# Fitting a helical minibinder to a DUF4890 protein

How do you bind a helical surface where lysines and arginines sit among aromatic rings? The rings offer surface to bury, but covering them can strip water from nearby polar groups, which then need new partners. That is the problem posed by this DUF4890 domain-containing protein from Flavobacteriaceae.

Target sequence: MKKTISLIAFLVVTITSFAQSKSNWNEGRFERSKVYAEMAAKEFNLTKAQQEELYEMKVQHYEDQYEATQKFNKGEITKEEKKESNKKFGRYFNKLTGKNYKELKPFYDKVNKELAKLK

Starting minibinder, 76 residues: LKEIIEALKNRVQNLWWQLADMEFVATVKEEDNGDEDEELTEKLEKEMDRLQAEKKTLEEEAEILEAMLEAIEANQ

Folding the sequences together gives this model.
């Protein structure tokens, strides 16, 4: 009886913790980063290693944006400081592709259109 | 009621992703092009403002519905 009660309490705690993990901004970043990396690899003829690196960098970029947005909303950082993760990824992507904004704009338009279709 | 709350949260999350992608592009445009193509900059900012307002409205609705759900469950 006591062991059964402890098991049920453990399961209830586990279920409660899962319910608070939400439908889950973290899950979205993986799918979106995969799409981003796949589309960039096709557009710019990236190697498989470059595609895998880009995937990881885009996941980190989304995480940094989320964290920066939370801090900005709390007044902990400025609007300019919030932009730093975007600048960091932008410089990385320019270097990866060897292209500037004007050359990348058609890709940004395409990829953002595809990402907007995701649920 | 739970299904409605979940749908609102999913829409808020999708708006967050869309805004994140648009903010990134606005930042890299600004860094590389400065004030070039001001019409595109204004169009981007206007759409981001619209989406941010929608997101805020849905967040507030979700908070209200969550409070109602807690009250209902506490009454059981």
């Amino acid at each position: 009886m006591k062991k059964t009660i402890s098991l049920i309490a453990f399961l209830v705690v586990t279920i409660t913790s899962f319910a608070q993990s939400k439908s889950n901004w973290n899950e979205g970043r993986f799918e979106r980063s995969k799409v981003y990396a796949e589309m960039a690899a096709k557009e710019f003829n990236l190697t498989k290693a470059q595609q895998e690196e880009l995937y990881e960098m885009k996941v980190q970029h989304y995480e940094d944006q989320y964290e920066a947005t939370q801090k900005f909303n709390k007044g902990e950082i400025t609007k300019e400081e919030k932009k730093e993760s975007n600048k960091k990824f932008g410089r990385y992507f320019n270097k990866l592709t060897g292209k500037n904004y004007k050359e990348l704009k058609p890709f940004y338009d395409k990829v953002n259109k595809e990402l907007a279709k995701l649920k | 009621l739970k299904e409605i709350i979940e749908a609102l949260k999913n829409r808020v999350q999708n708006l967050w992703w869309q805004l994140a992608d648009m903010e990134f592009v606005a930042t890299v445009k600004e860094e590389d092009n400065g004030d070039e193509d001001e019409e595109l900059t204004e169009k981007l900012e206007k759409e981001m403002d619209r989406l941010q307002a929608e997101k805020k409205t849905l967040e507030e609705e979700a908070e209200i519905l969550e409070a109602m759900l807690e009250a209902i469950e506490a009454n059981q």

Every structure here is computed rather than measured, as is every gain, loss or tie. Each trial mutates the template, meaning the best design so far.

## 1. W17N/F24L

Carrying W17N/F24L, the binder is predicted to bind worse than the template. In its first helix, Trp17 lies against target Trp25, Gly28, Arg29, Arg32 and Tyr62, of which Asn keeps only Arg32. Leu24 retains the phenyl ring's contacts with target His61, Asn86 and Phe89 but loses Gly90 and Tyr108. Lost packing at either position could explain the drop.

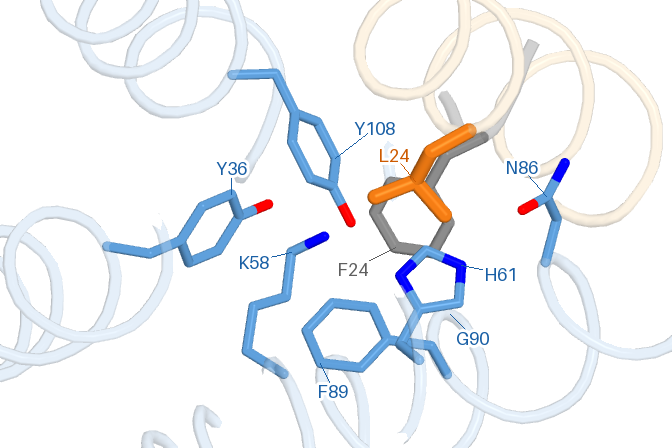
F24L near target His61, Phe89 and Tyr108, with the old side chain gray, the new one orange and target residues blue. Dashes in these pictures mark polar contacts in a single prediction; the text goes by what most predictions agree on, which may be fewer bonds.

## 2. N14P/E36I

With N14P/E36I in place, the binder is expected to underperform the template by a wide margin. Pro14, like Asn, touches target Lys119, but loop residue 36 loses its salt bridge to target Lys102, and the binder moves. Proline lacks the backbone NH that a helix needs, so distortion may add to the lost charge pair.

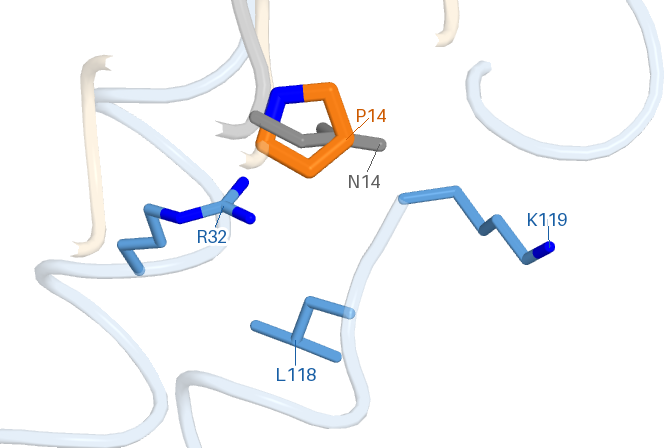
N14P beside target Arg32, Leu118 and Lys119.

## 3. V25Q/L40E

Built from the template, V25Q/L40E is predicted to be the stronger binder. Gln25 keeps valine's contact with target Tyr108 and adds hydrogen bonds to Tyr101, Asp109 and Asn112. On the binder's second helix, Glu40 still touches target Lys105 and now hydrogen-bonds to Tyr101. The pair probably satisfies polar groups that hydrocarbon side chains cannot. Both mutations enter the template.

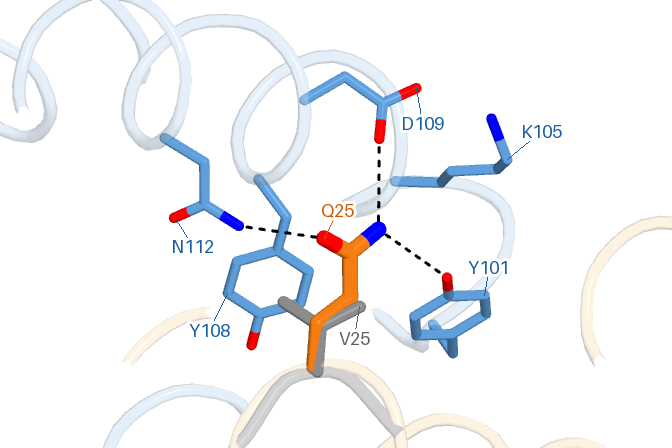
V25Q among target Tyr101, Tyr108, Asp109 and Asn112.

## 4. W17L/Q25V

Carrying W17L/Q25V, the binder has lower predicted affinity than the template. Leu17 misses the indole's contacts with target Trp25 and Arg29, while Val25 gives up the glutamine's hydrogen bonds. The binder repositions, and new salt bridges to target Arg32 and Lys105 apparently fail to compensate.

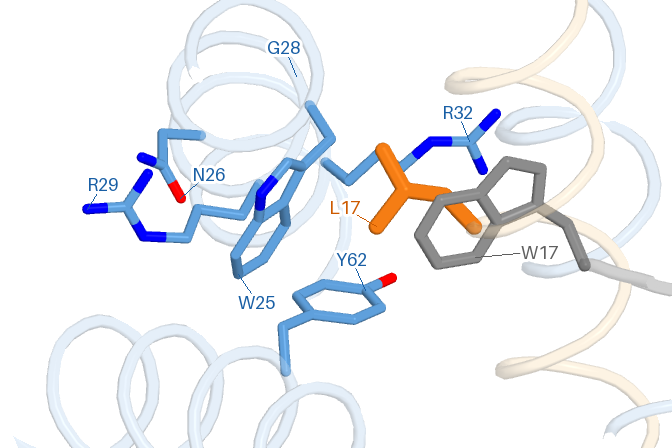
W17L against target Trp25, Arg29, Arg32 and Tyr62.

## 5. E23Q/F24Y

With E23Q/F24Y in place, the binder roughly matches the template in predicted binding, so the template stays. Gln23 loses the salt bridge to target Lys82. Tyr24 preserves the ring's packing and adds a hydrogen bond to target Tyr108, suggesting there is room for a hydroxyl.

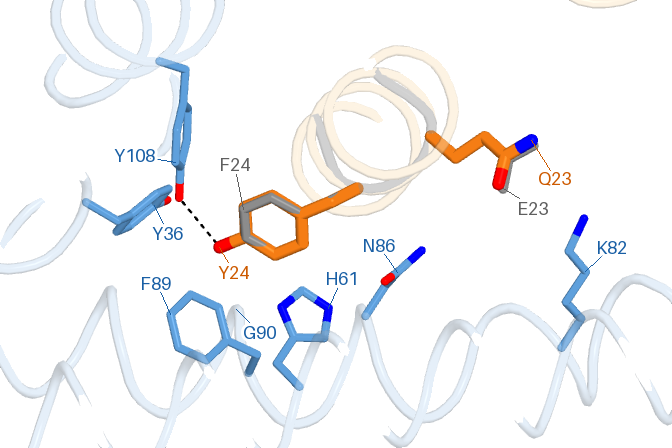
E23Q/F24Y near target Lys82, Asn86 and Tyr108.

## 6. Q13R/E23D

The Q13R/E23D variant is computed to be neither clearly stronger nor weaker than the template. Binder residue 13 trades contact with target Trp25 for Asn24. The shorter Asp23 still pairs with target Lys82 and adds a hydrogen bond to Asn86, without evident benefit.

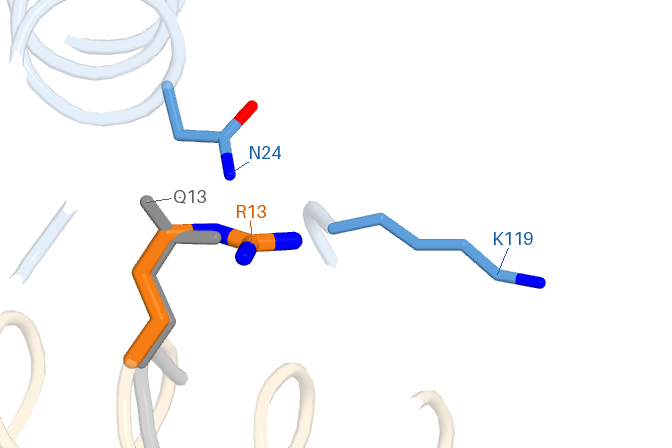
Q13R with target Asn24 and Lys119, the old binder overlaid on the new pose.

## 7. M22I/E23K

Carrying M22I/E23K, the binder is predicted to bind much like the template. Ile22, like Met, only grazes target Asn112. Lys23 reverses the charge and loses the bridge to target Lys82, which suggests that this pair contributes little.

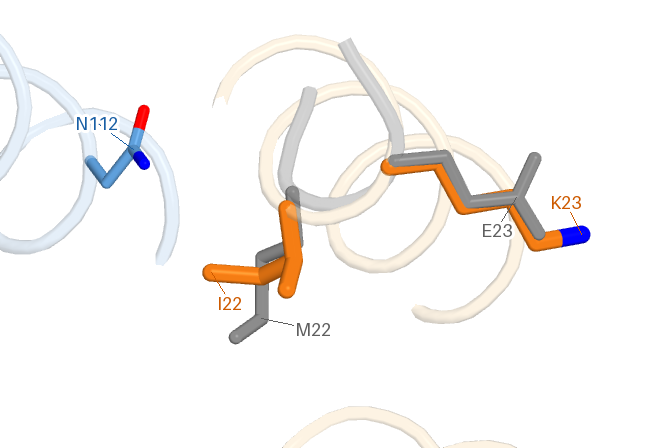
M22I/E23K with target Asn112, the old binder overlaid on the new pose.

## 8. F24A/E40A

With F24A/E40A in place, modelled binding falls far below the template's. Of the ring's target contacts, Ala24 keeps only Asn86, and Ala40 lets go of target Tyr101 and Lys105. The binder shifts, and its Gln25 loses hydrogen bonds to target Tyr101 and Asp109. Methyl groups seem too small to maintain this arrangement.

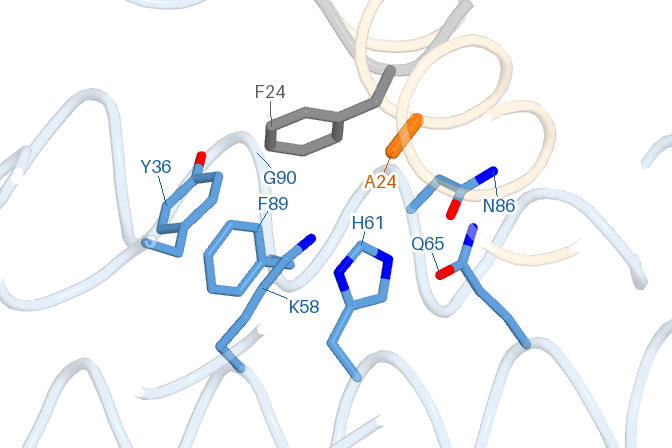
F24A facing target His61, Asn86, Phe89 and Gly90.

## 9. Q13E/E23S

The Q13E/E23S variant is predicted to be about level with the template. Glu13 loses contact with target Trp25, while Ser23 exchanges the bridge to target Lys82 for hydrogen bonding to Asn86. Both binder positions look permissive.

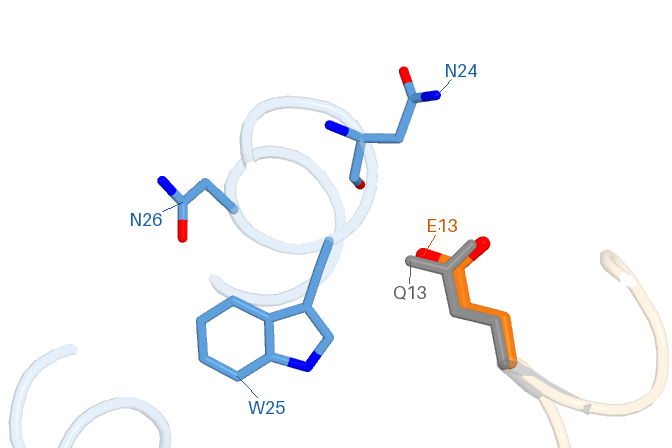
Q13E near target Asn24, Trp25 and Asn26.

## 10. E23Q/Q25F

Carrying E23Q/Q25F, the binder is expected to bind worse than the template. Phe25 rests against target Tyr108, Val111 and Asn112 but cannot replace the amide's hydrogen bonds, and binder Asp32 loses its own to target Asn94 and Tyr101. Gln23 again gives up the bridge to target Lys82, a loss tolerated in trial 5, so Q25F is the likelier cause.

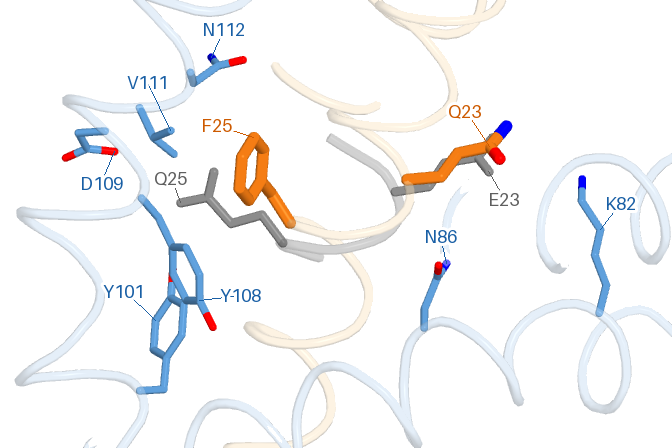
E23Q/Q25F with target Lys82, Tyr108, Val111 and Asn112.

## 11. D32K/E40Y

With D32K/E40Y in place, the binder is predicted to underperform the template badly. Lys32 drops the hydrogen bonds to target Asn94 and the Tyr101 backbone, and brings positive charge near Lys102. Tyr40 hydrogen-bonds to target Asp109 instead of Tyr101. Repulsion and a looser hold on Tyr101 may both contribute.

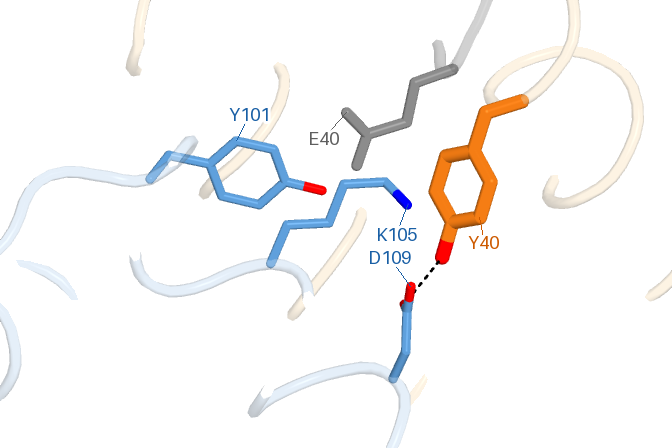
E40Y beside target Tyr101, Lys105 and Asp109.

## 12. V28S/E31G

The V28S/E31G variant shows about the same computed affinity as the template. Ser28 keeps target Tyr101 but loses Tyr108, and Gly31 gives up both contact with target Lys87 and a salt bridge to Arg91. The contacts do not explain why this costs so little.

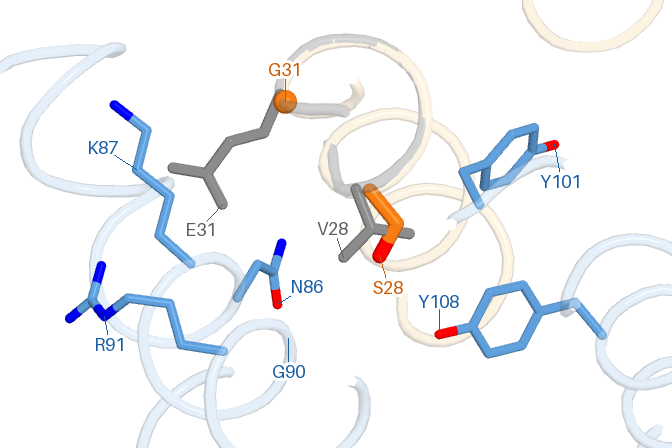
V28S/E31G near target Lys87, Arg91, Tyr101 and Tyr108.

## 13. M22V/D32Q

Carrying M22V/D32Q, the binder is predicted to bind better than the template. Val22 still only brushes target Asn112. The uncharged Gln32 keeps the hydrogen bond to target Asn94 but releases Tyr101, while binder Thr27 gains contact with target Lys83. These changes neither clearly explain the gain nor single out one mutation. Both are carried forward.

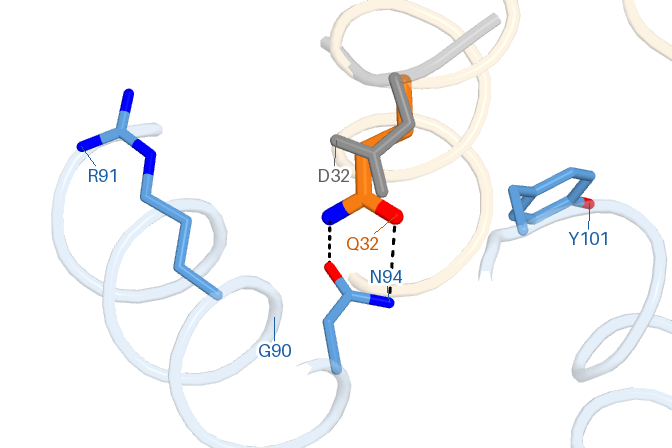
D32Q near target Asn94 and Tyr101, the old binder overlaid on the new pose.

## 14. A20L/K43R

With A20L/K43R in place, the binder is expected to roughly match the template. Leu20 keeps the backbone hydrogen bond to target Gln65 and adds packing there. In the binder's second helix, Arg43 forms a new bridge to target Asp109 but also approaches Lys105, so attraction and repulsion may cancel.

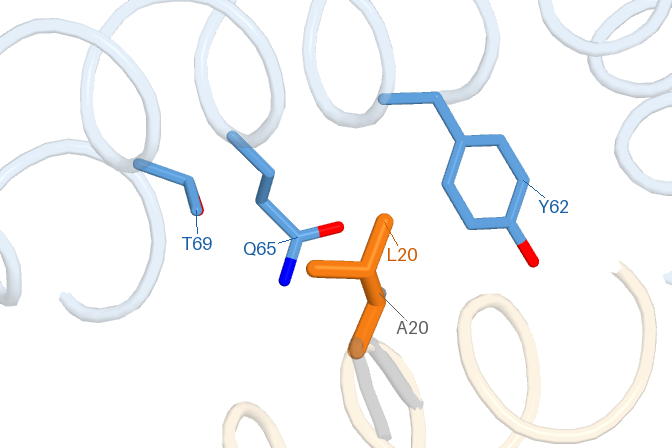
A20L beside target Tyr62, Gln65 and Thr69.

## 15. K9I/N14F

Built from the template, K9I/N14F is predicted to be the weaker binder. Binder residue 9 only skims the target before and after. Phe14 leans on target Ala116 and Lys119 but sacrifices the asparagine's hydrogen bond to the Leu118 backbone, possibly a poor trade at the target's tail.

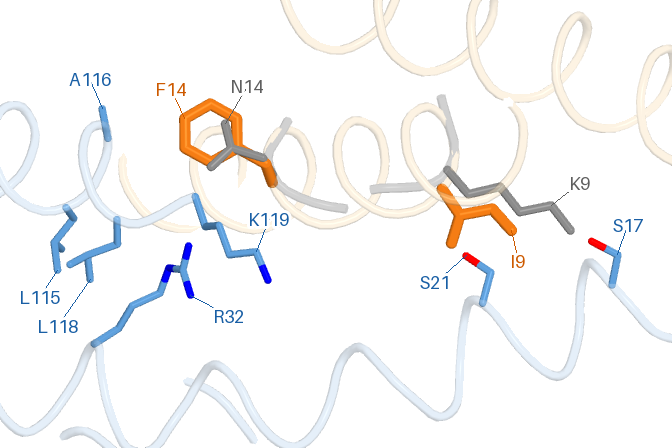
K9I/N14F with target Ser17, Ala116, Leu118 and Lys119.

## 16. V12A/A20L

Carrying V12A/A20L, the binder is modelled as binding about as well as the template. Neither Val12 nor Ala12 holds a lasting target contact. Leu20 again settles against target Gln65, where extra hydrocarbon beside a polar side chain seems to offer little.

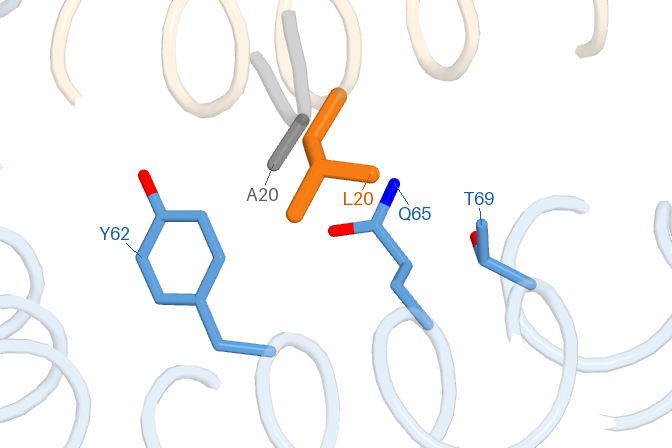
A20L with target Tyr62, Gln65 and Thr69.

## 17. Q13T/K43R

With Q13T/K43R in place, predicted binding stays close to the template's. Thr13 leaves target Asn24 and merely grazes Ser21 and Trp25. Arg43 again meets both target Asp109 and Lys105, consistent with offsetting charges.

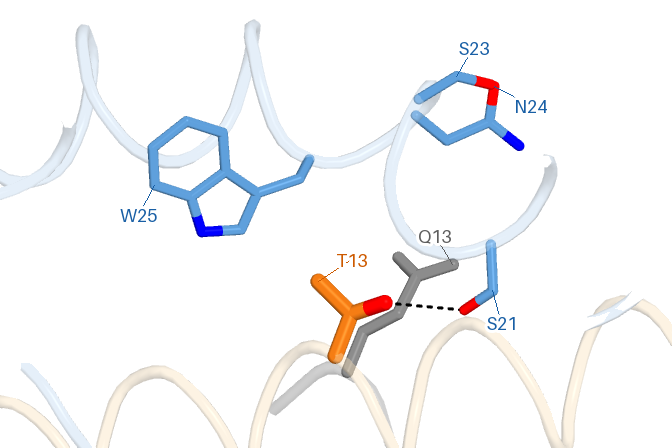
Q13T near target Ser21, Asn24 and Trp25.

## 18. Q13T/A20L

The Q13T/A20L variant is predicted to be neither appreciably stronger nor weaker than the template. Thr13 loses target Asn24 without finding another partner, and Leu20 adds its packing against target Gln65. Neither contact appears decisive.

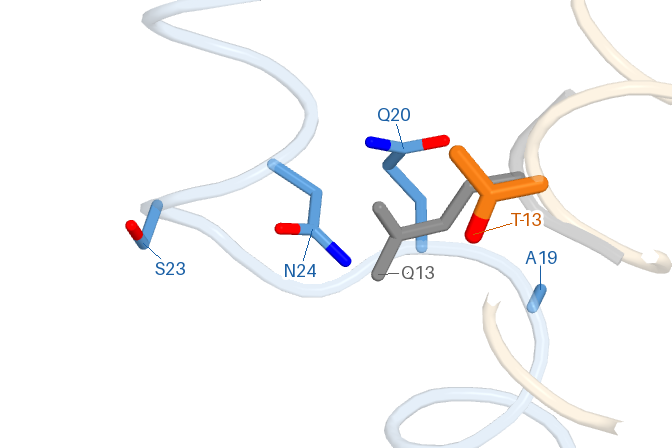
Q13T near target Gln20, Ser23 and Asn24.

## 19. F24H/Q25Y

Carrying F24H/Q25Y, the binder is predicted to bind worse than the template. The smaller, more polar His24 hydrogen-bonds to the backbone of target Asn86 but loses Gly90 and Tyr108. Tyr25 keeps a hydrogen bond to target Asp109, but not those to Tyr101 and Asn112. Binder Thr27 and Glu40 also lose hydrogen bonds. Either mutation could be responsible.

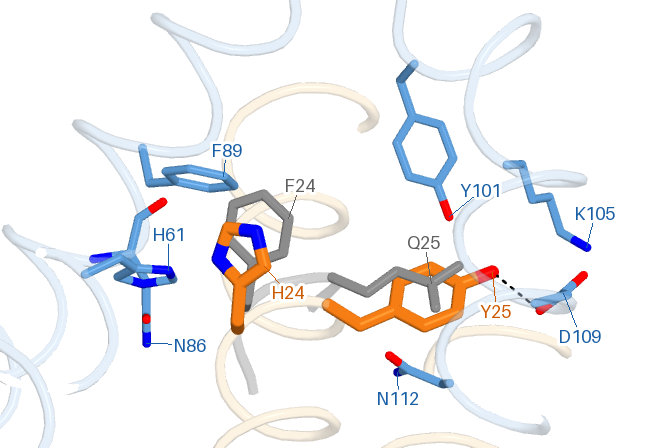
F24H/Q25Y among target His61, Asn86, Tyr101 and Asp109.

## What the target wants

The best design comes from trial 13 and carries M22V/V25Q/D32Q/L40E. It is predicted to bind far better than the start, with a confidently modelled interface.

Final sequence: LKEIIEALKNRVQNLWWQLADVEFQATVKEEQNGDEDEEETEKLEKEMDRLQAEKKTLEEEAEILEAMLEAIEANQ

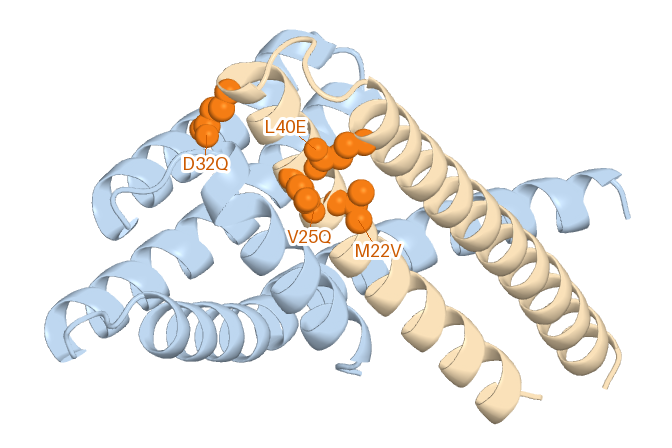
The final complex, with the target pale blue, the binder pale orange and side chains that differ from the start as orange spheres.

The predictions favor large aromatics on the binder's first helix: Trp17 against target Trp25, Arg29, Arg32 and Tyr62, and Phe or Tyr at 24 against target His61, Phe89 and Tyr108. Beside these, they favor hydrogen-bonding side chains: Gln25 for target Tyr101, Asp109 and Asn112, Glu40 for target Tyr101, and probably Asn14 for the target's tail. Gln32, facing target Asn94, is favored together with binder Val22. Because the mutations come in pairs, these individual roles remain inferences.

Binder positions 13 and 23 tolerate varied polar residues, and extra contacts from 20 and 43 bring no clear predicted gain. The predictions argue against shrinking the aromatics at 17 and 24, replacing Gln25 with valine or a ring, putting proline in the first helix, or placing a positive charge at 32 near target Lys102.